# A nanobody against trigger factor

The target is trigger factor from Pseudomonadota, possibly a single domain of it: MNAQHPVPPARKLADFEGHWSLTRDIVHENGPPAFFEGEAHWTPQGDNLAYLEAGLLTVKGLAPIQGERRYLWGPDLTVYFEDGRVFHHVPARGGPVSHWCDPDQYDGRYDFTHWPSFEVEWQVSGPRKAYRMTSTYRRV

The starting nanobody, numbered sequentially along the chain, is: QVQLVESGGGLVQAGGSLRLSCAASGSTISRHQVGWYRQAPGKQRELVAAIFLSGRIIYADSVKGRFTLSRDNAKNTVYLQMNSLKPEDTAVYYCNVAPPRDYWGQGTQVTVSS

The two are predicted to dock like this:
């Protein structure tokens, strides 16, 4: 390992298991910024980890909104929607990901350089929506 | 298994104060987001106040400056101090520990008379 330019170790599914705090900054092209704070949990489900995030979305001047997302993470770091469709594959050392969900393009990036804290960014672009999300996970 | 028990509700005159308690068992509340919600008859349940793992607290605009959320980790209990109560604060108040979101207490009635 080069101490001056360390290469992040390859993440394994088990590295995510457990309880994490989550914050997310959301910047809309045509709307006010939003902030999400809550928790993320990866819990065993067979050979996979069931992902649950839950928390509160705030926008200045509006009542807070409860939000929840669920995914399934496989041993090869493939992330699935609840219905079994593939969402994306997490690069084990971090880096870019993408997902096409007609008519929207999802361009993401995982950053594991500060493990066990990590960041995920998504840029979503489509005819009816454009926003960027930056999520920060910290182990609890 | 997580259990939540709310207490401290009752009948109070407008301008008065009440302190609600949410005692938790089966979970350490300092390691979770905890929220107070309320539901008046014929209305949707709404957030009143929440405390995050970070210790950050948020309040609904309608209660800011009047209600204070606090946490006592030794008693595994979250409190909602409600001052300057108004008739529109009349509701059943529920404690919630997230996640999972379906951990709710049974609720405690707060009635504010004019």
């Amino acid at each position: 390992m080069n101490a001056q330019h360390p290469v992040p170790p390859a993440r394994k599914l088990a590295d995510f298991e457990g309880h994490w705090s989550l914050t997310r900054d959301i910047v809309h092209e045509n709307g006010p910024p939003a902030f999400f704070e809550g928790e993320a949990h990866w819990t065993p489900q067979g050979d996979n980890l069931a992902y649950l995030e839950a928390g509160l979305l705030t926008v200045k001047g509006l009542a807070p909104i409860q939000g929840e997302r669920r995914y399934l993470w496989g041993p090869d770091l493939t992330v699935y929607f609840e219905d079994g469709r593939v969402f994306h594959h997490v690069p084990a050392r971090g880096g870019p990901v993408s997902h096409w969900c007609d008519p929207d393009q999802y361009d993401g990036r995982y950053d594991f350089t500060h493990w066990p804290s990590f960041e995920v960014e998504w840029q979503v672009s489509g005819p009816r929506k454009a926003y960027r999300m930056t999520s920060t996970y910290r182990r609890v | 298994q997580v259990q939540l028990v709310e207490s401290g509700g009752g009948l109070v005159q407008a301008g008065g104060s009440l302190r609600l308690s949410c005692a938790a068992s089966g979970s350490t509340i300092s390691r979770h987001q905890v929220g107070w919600y309320r539901q008046a008859p014929g209305k949707q349940r709404e957030l009143v106040a929440a405390i995050f793992l970070s210790g950050r607290i948020i309040y609904a605009d309608s209660v800011k400056g009047r209600f204070t959320l606090s946490r006592d980790n030794a008693k595994n209990t979250v409190y909602l101090q409600m001052n300057s109560l108004k008739p529109e604060d009349t509701a059943v108040y529920y404690c919630n520990v997230a996640p999972p979101r379906d951990y709710w207490g049974q609720g405690t009635q707060v009635t504010v008379s004019s």

All structures and effects described here are computed predictions, not measurements.

## CDR3 and the target's A54

The first mutant is P100L, which replaces a CDR3 proline that has no steady contact with the target. Predicted affinity rises sharply, and this becomes the current lead. The leucine makes no steady contact either, though the binder's A98 takes over from its P99 against target A54. Contacts do not explain so large a gain; removing a rigid proline may let the loop settle better.

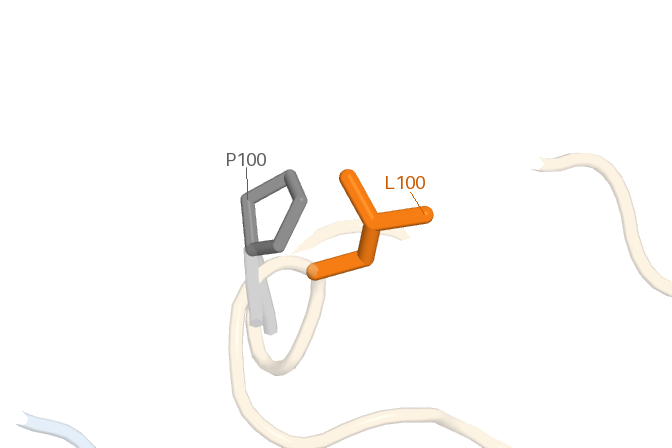
P100L, with no target residue near enough to draw; in the close-ups, old side chains are gray, new ones orange and target residues blue. In every panel, a dashed line is a polar contact in that particular model; some don't hold up in repeat predictions, and the text doesn't count them.

Next, A98I enlarges the alanine resting on target A54, while L100R puts a charge on the new leucine's position. The model suggests much looser binding than with the current lead, and cannot place the nanobody reliably. A branched side chain may not fit at 98, but the arginine could equally be responsible.

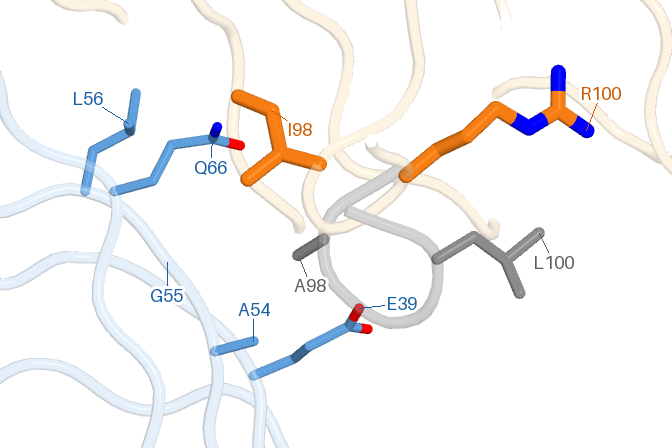
A98I and L100R, with target E39, A54, G55, L56 and Q66.

## CDR2, CDR1 and the strands around E37 and E39

L53R and S54G change neighbors in CDR2, where the leucine lies against target S21, E39 and V140 and the serine hydrogen-bonds to target E37. This binder is predicted to fall far short of the current lead. No dependable complex emerges, and the pair plausibly sacrifices both a nonpolar fit and a polar anchor.

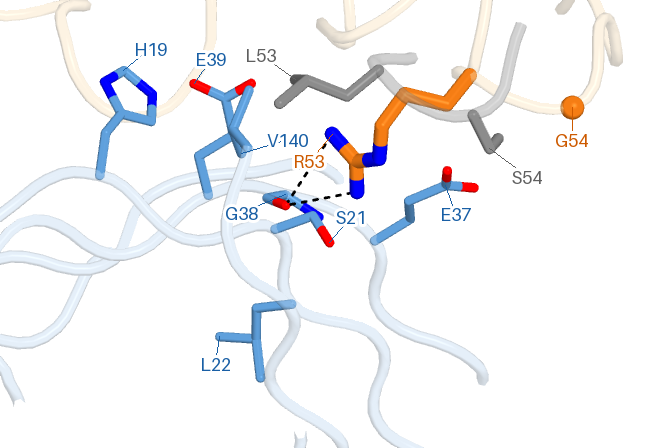
L53R and S54G, with target H19, S21, E37, E39 and V140.

R31S shortens a CDR1 arginine that leans on target V140 and hydrogen-bonds through its backbone to target H19. Predicted affinity drops. Serine keeps the backbone bond but loses V140, so the reach of the side chain probably matters.

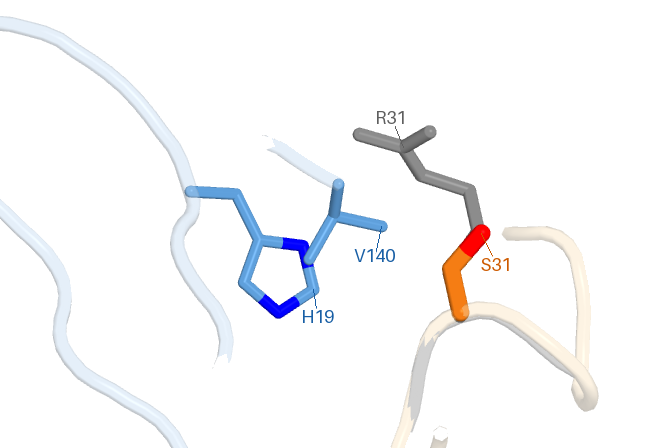
R31S, with target H19 and V140.

R56N comes with A98W. The binder's arginine lies along target F35 and forms a salt bridge with E37, while its alanine touches target A54. The modeling points to far weaker binding, with no trustworthy placement. Asparagine cannot make the salt bridge and tryptophan may crowd the strand, and either could be enough.

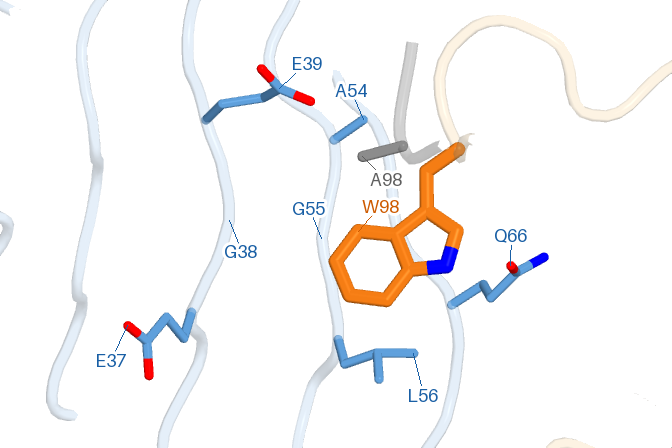
A98W, with target E39, A54, G55, L56 and Q66.

L53I reshapes the leucine against target S21, E39 and V140, and P99L replaces a proline against target E39 and H41. The mutant outperforms the current lead in the prediction, and both swaps carry forward. I53 gives up V140, while L99 keeps the proline's partners and adds target L52. The binder's R31 trades its bond to H19 for one to the backbone of V140. Extra nonpolar contact in CDR3 may help, though the swaps cannot be credited separately.

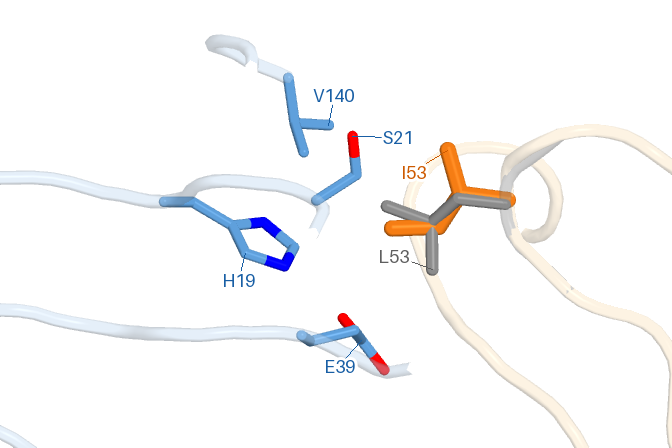
L53I, with target H19, S21, E39 and V140.

Q33S trims a glutamine that rests on target E39 and bonds to it through the backbone, and A98G removes the methyl group touching target A54. Predicted affinity improves, making this the current lead. S33 keeps the backbone bond, and G98 only grazes E39 and A54. The binder's R31 regains its bond to target H19, H32 settles against that histidine, and L99 moves from target E39 toward G55. Framework Y37 loses target Q66. Smaller side chains may let the loops seat more closely on the sheet.

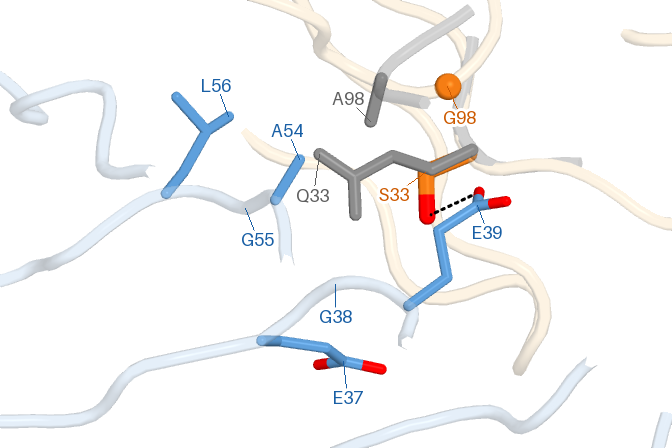
Q33S and A98G, with target E37, G38, E39, A54, G55 and L56.

I53S puts a small polar residue where isoleucine meets target S21 and E39. The modeled complex suggests much looser binding. Serine merely brushes the surrounding surface, and the binder's R31 loses its hydrogen bonds to target H19 and V140, while H32 leaves H19. This single swap suggests that nonpolar bulk at 53 fills the space and also steadies CDR1.

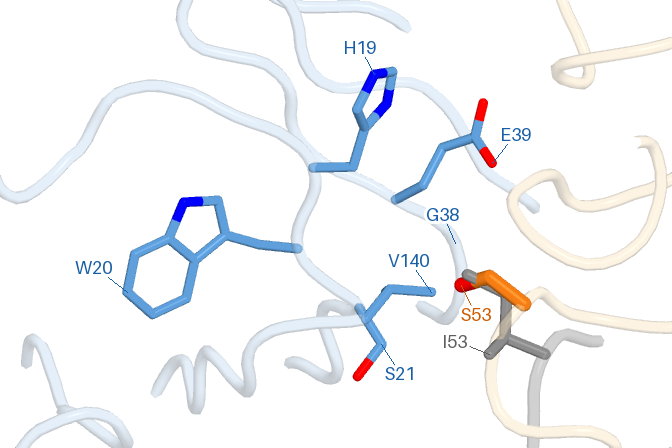
I53S, with target H19, W20, S21, G38, E39 and V140.

F52W enlarges the ring lying across target E37 and L56, and S54T adds a methyl to the serine bonded to E37. This binder is predicted to do far worse than the current lead. Its position on the target is uncertain, so crowding around E37 is only a guess.

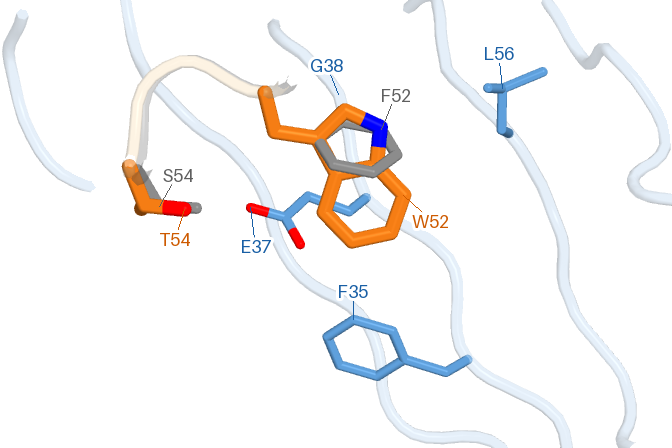
F52W and S54T laid onto the earlier design's pose, with target F35, E37, G38 and L56.

## CDR3 along L52 to E68

F52I removes that same ring from target E37 and L56. It is paired with L99F, at a leucine that now rests on target G55 and L56 and makes a backbone hydrogen bond to Q66. Predicted affinity falls steeply. F99 keeps those partners and adds target G38 and A54, and the binder gains a bond from Y37 to target Q66 and a salt bridge from R101 to target E68. But I52 misses L56, and the binder's S54 loses its bond to E37, R56 leaves target F35, and R31 loses its bond to V140. The new contacts apparently cannot make up for a loosened CDR2.

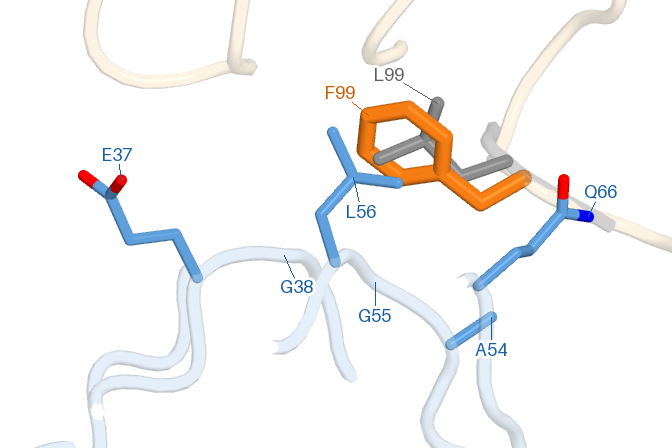
L99F, with target E37, G38, A54, G55, L56 and Q66.

L100F enlarges a leucine that by now touches target L52. The model suggests essentially unchanged binding, so leucine stays. The ring also reaches target H41 and A54, which suggests there is room here but little reward for filling it.

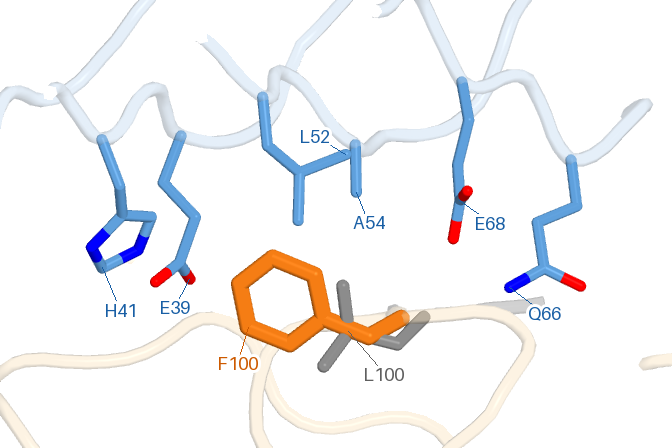
L100F, with target H41, L52 and A54.

## CDR1 at H19 and V140

R31T replaces the arginine that bonds to target H19 through its own backbone and both touches V140 and bonds to that residue's backbone. With it comes S54T, at the serine bonded to target E37. The mutant underperforms the current lead in the prediction. T54 keeps its bond, and T31 retains everything except the bond to V140. A short residue at 31 may again be costly, though T54 could contribute.

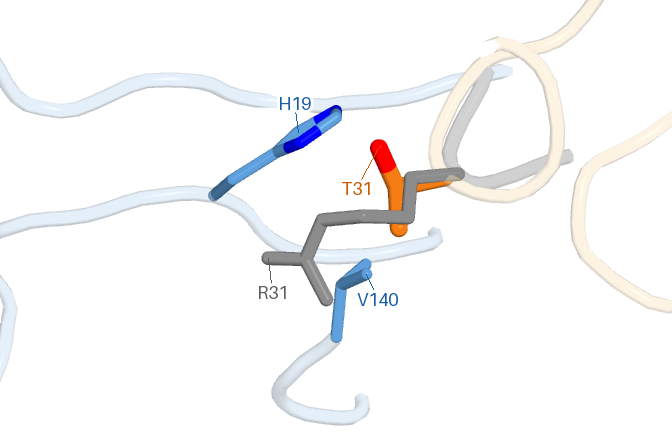
R31T, with target H19 and V140.

R31K changes the same arginine at target H19 and V140, while S33G strips a serine whose backbone bonds to target E39. Predicted affinity holds level, and neither swap is kept. The bonds to H19 and E39 survive, and lysine touches V140 without bonding to it. That bond therefore looks dispensable, and a long, positive side chain may be what suits 31.

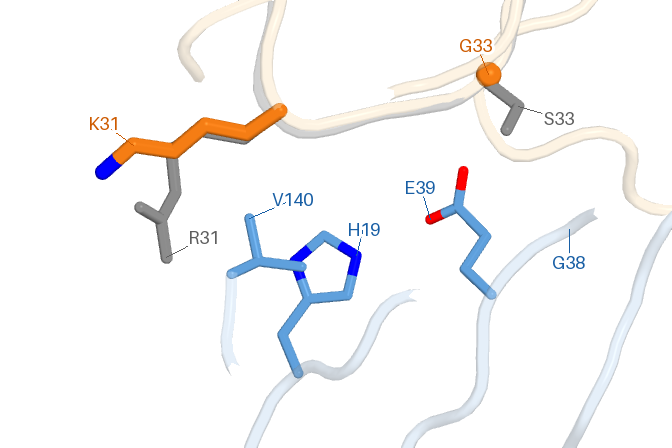
R31K and S33G, with target H19, G38, E39 and V140.

## CDR2 and CDR3 around L56 and P64

S54N alters the serine bonded to target E37, and L99R replaces the leucine that sits on target G55 and L56 and bonds through its backbone to Q66. The modeling indicates far weaker binding and gives no reliable arrangement. Arginine may be ill suited to that nonpolar patch, or asparagine may miss the serine's geometry.

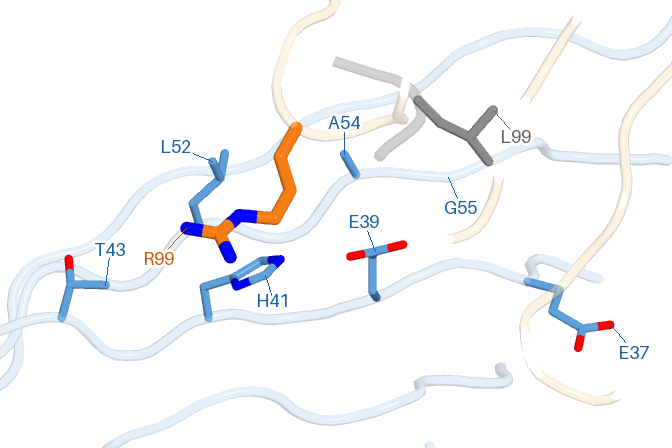
L99R laid onto the earlier design's pose, with target E39, H41, L52, A54 and G55.

I58Y enlarges the isoleucine against target P64, and G98E adds an acid where glycine skims target E39 and A54. This binder is predicted to lag far behind the current lead. Y58 keeps P64, but framework L47 loses it. E98 presses on target A54 and G55, while the binder's L99 shifts off G55 and L56 toward E39, H41 and L52. Glutamate may displace the loop and repel target E39, although the tyrosine cannot be cleared.

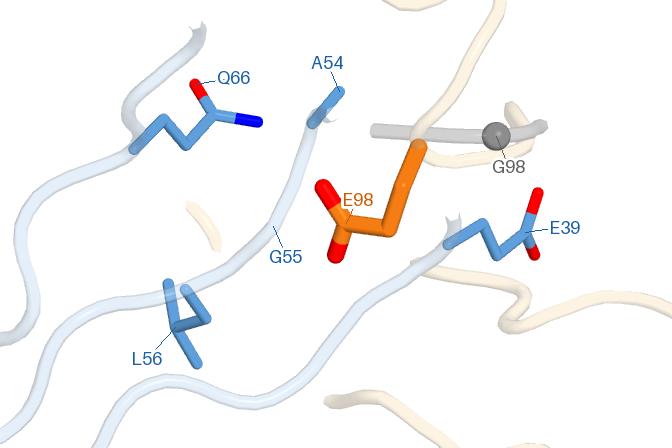
G98E, with target E39, A54, G55, L56 and Q66.

F52H puts a polar ring in place of the one on target E37 and L56, and I53L restores leucine against target S21 and E39. Predicted affinity suffers a large loss. L53 regains target V140, and H52 bonds to the backbone of target G38 but abandons L56. The binder's S54 loses its bond to E37, R56 leaves target F35, and I58 leaves target P64. Since leucine served at 53 in earlier leads, histidine is the likelier cause.

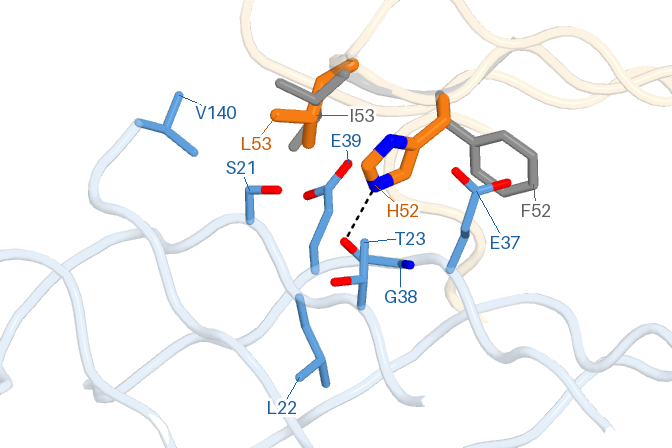
I53L and F52H, with target S21, E37, G38, E39 and V140.

I58L reshapes the side chain on target P64, and D102N neutralizes an aspartate at the fringe of target E68. The model suggests no real change in binding, and the current lead stands. L58 adds target T58, while N102 stays peripheral. Both positions seem to tolerate conservative swaps.

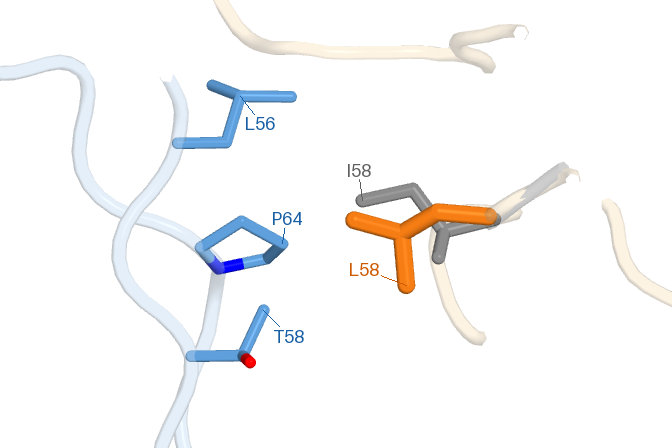
I58L, with target L56, T58 and P64.

## The whole interface

The best design carries Q33S, L53I, A98G, P99L and P100L, and is predicted to bind far better than the start, with a confidently modeled interface: QVQLVESGGGLVQAGGSLRLSCAASGSTISRHSVGWYRQAPGKQRELVAAIFISGRIIYADSVKGRFTLSRDNAKNTVYLQMNSLKPEDTAVYYCNVGLLRDYWGQGTQVTVSS

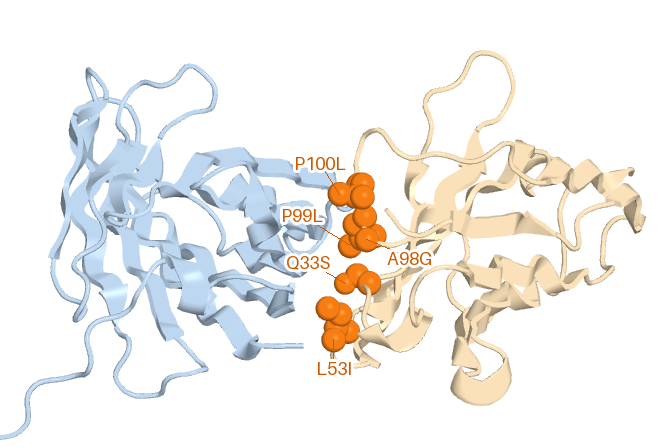
The final complex, with the target pale blue, the binder pale orange and side chains that differ from the start as orange spheres.

In CDR2, the predictions favor F52 across target E37 and L56, an aliphatic residue at 53 against target S21 and E39, and S54 and R56 as polar partners for E37. Serine at 53 is costly on its own. Every mutant that changes 52, 54 or 56 also fares worse, though always alongside another swap. The binder's L47 and an aliphatic residue at 58 cover the target's nonpolar L56 and P64 edge.

In CDR1, they favor a long, positive residue at 31 beside target V140, with H32 meeting target H19 and E39, and a small residue at 33 whose backbone bonds to E39.

In CDR3, they favor glycine at 98, leucine at 99 over target G55 and L56, and leucine or phenylalanine rather than proline at 100 near target L52. The backbones of L99 and R101 bond to target Q66 and E68. Bulk at 98 and arginine at 99 or 100 look best avoided, although that evidence also comes from paired swaps.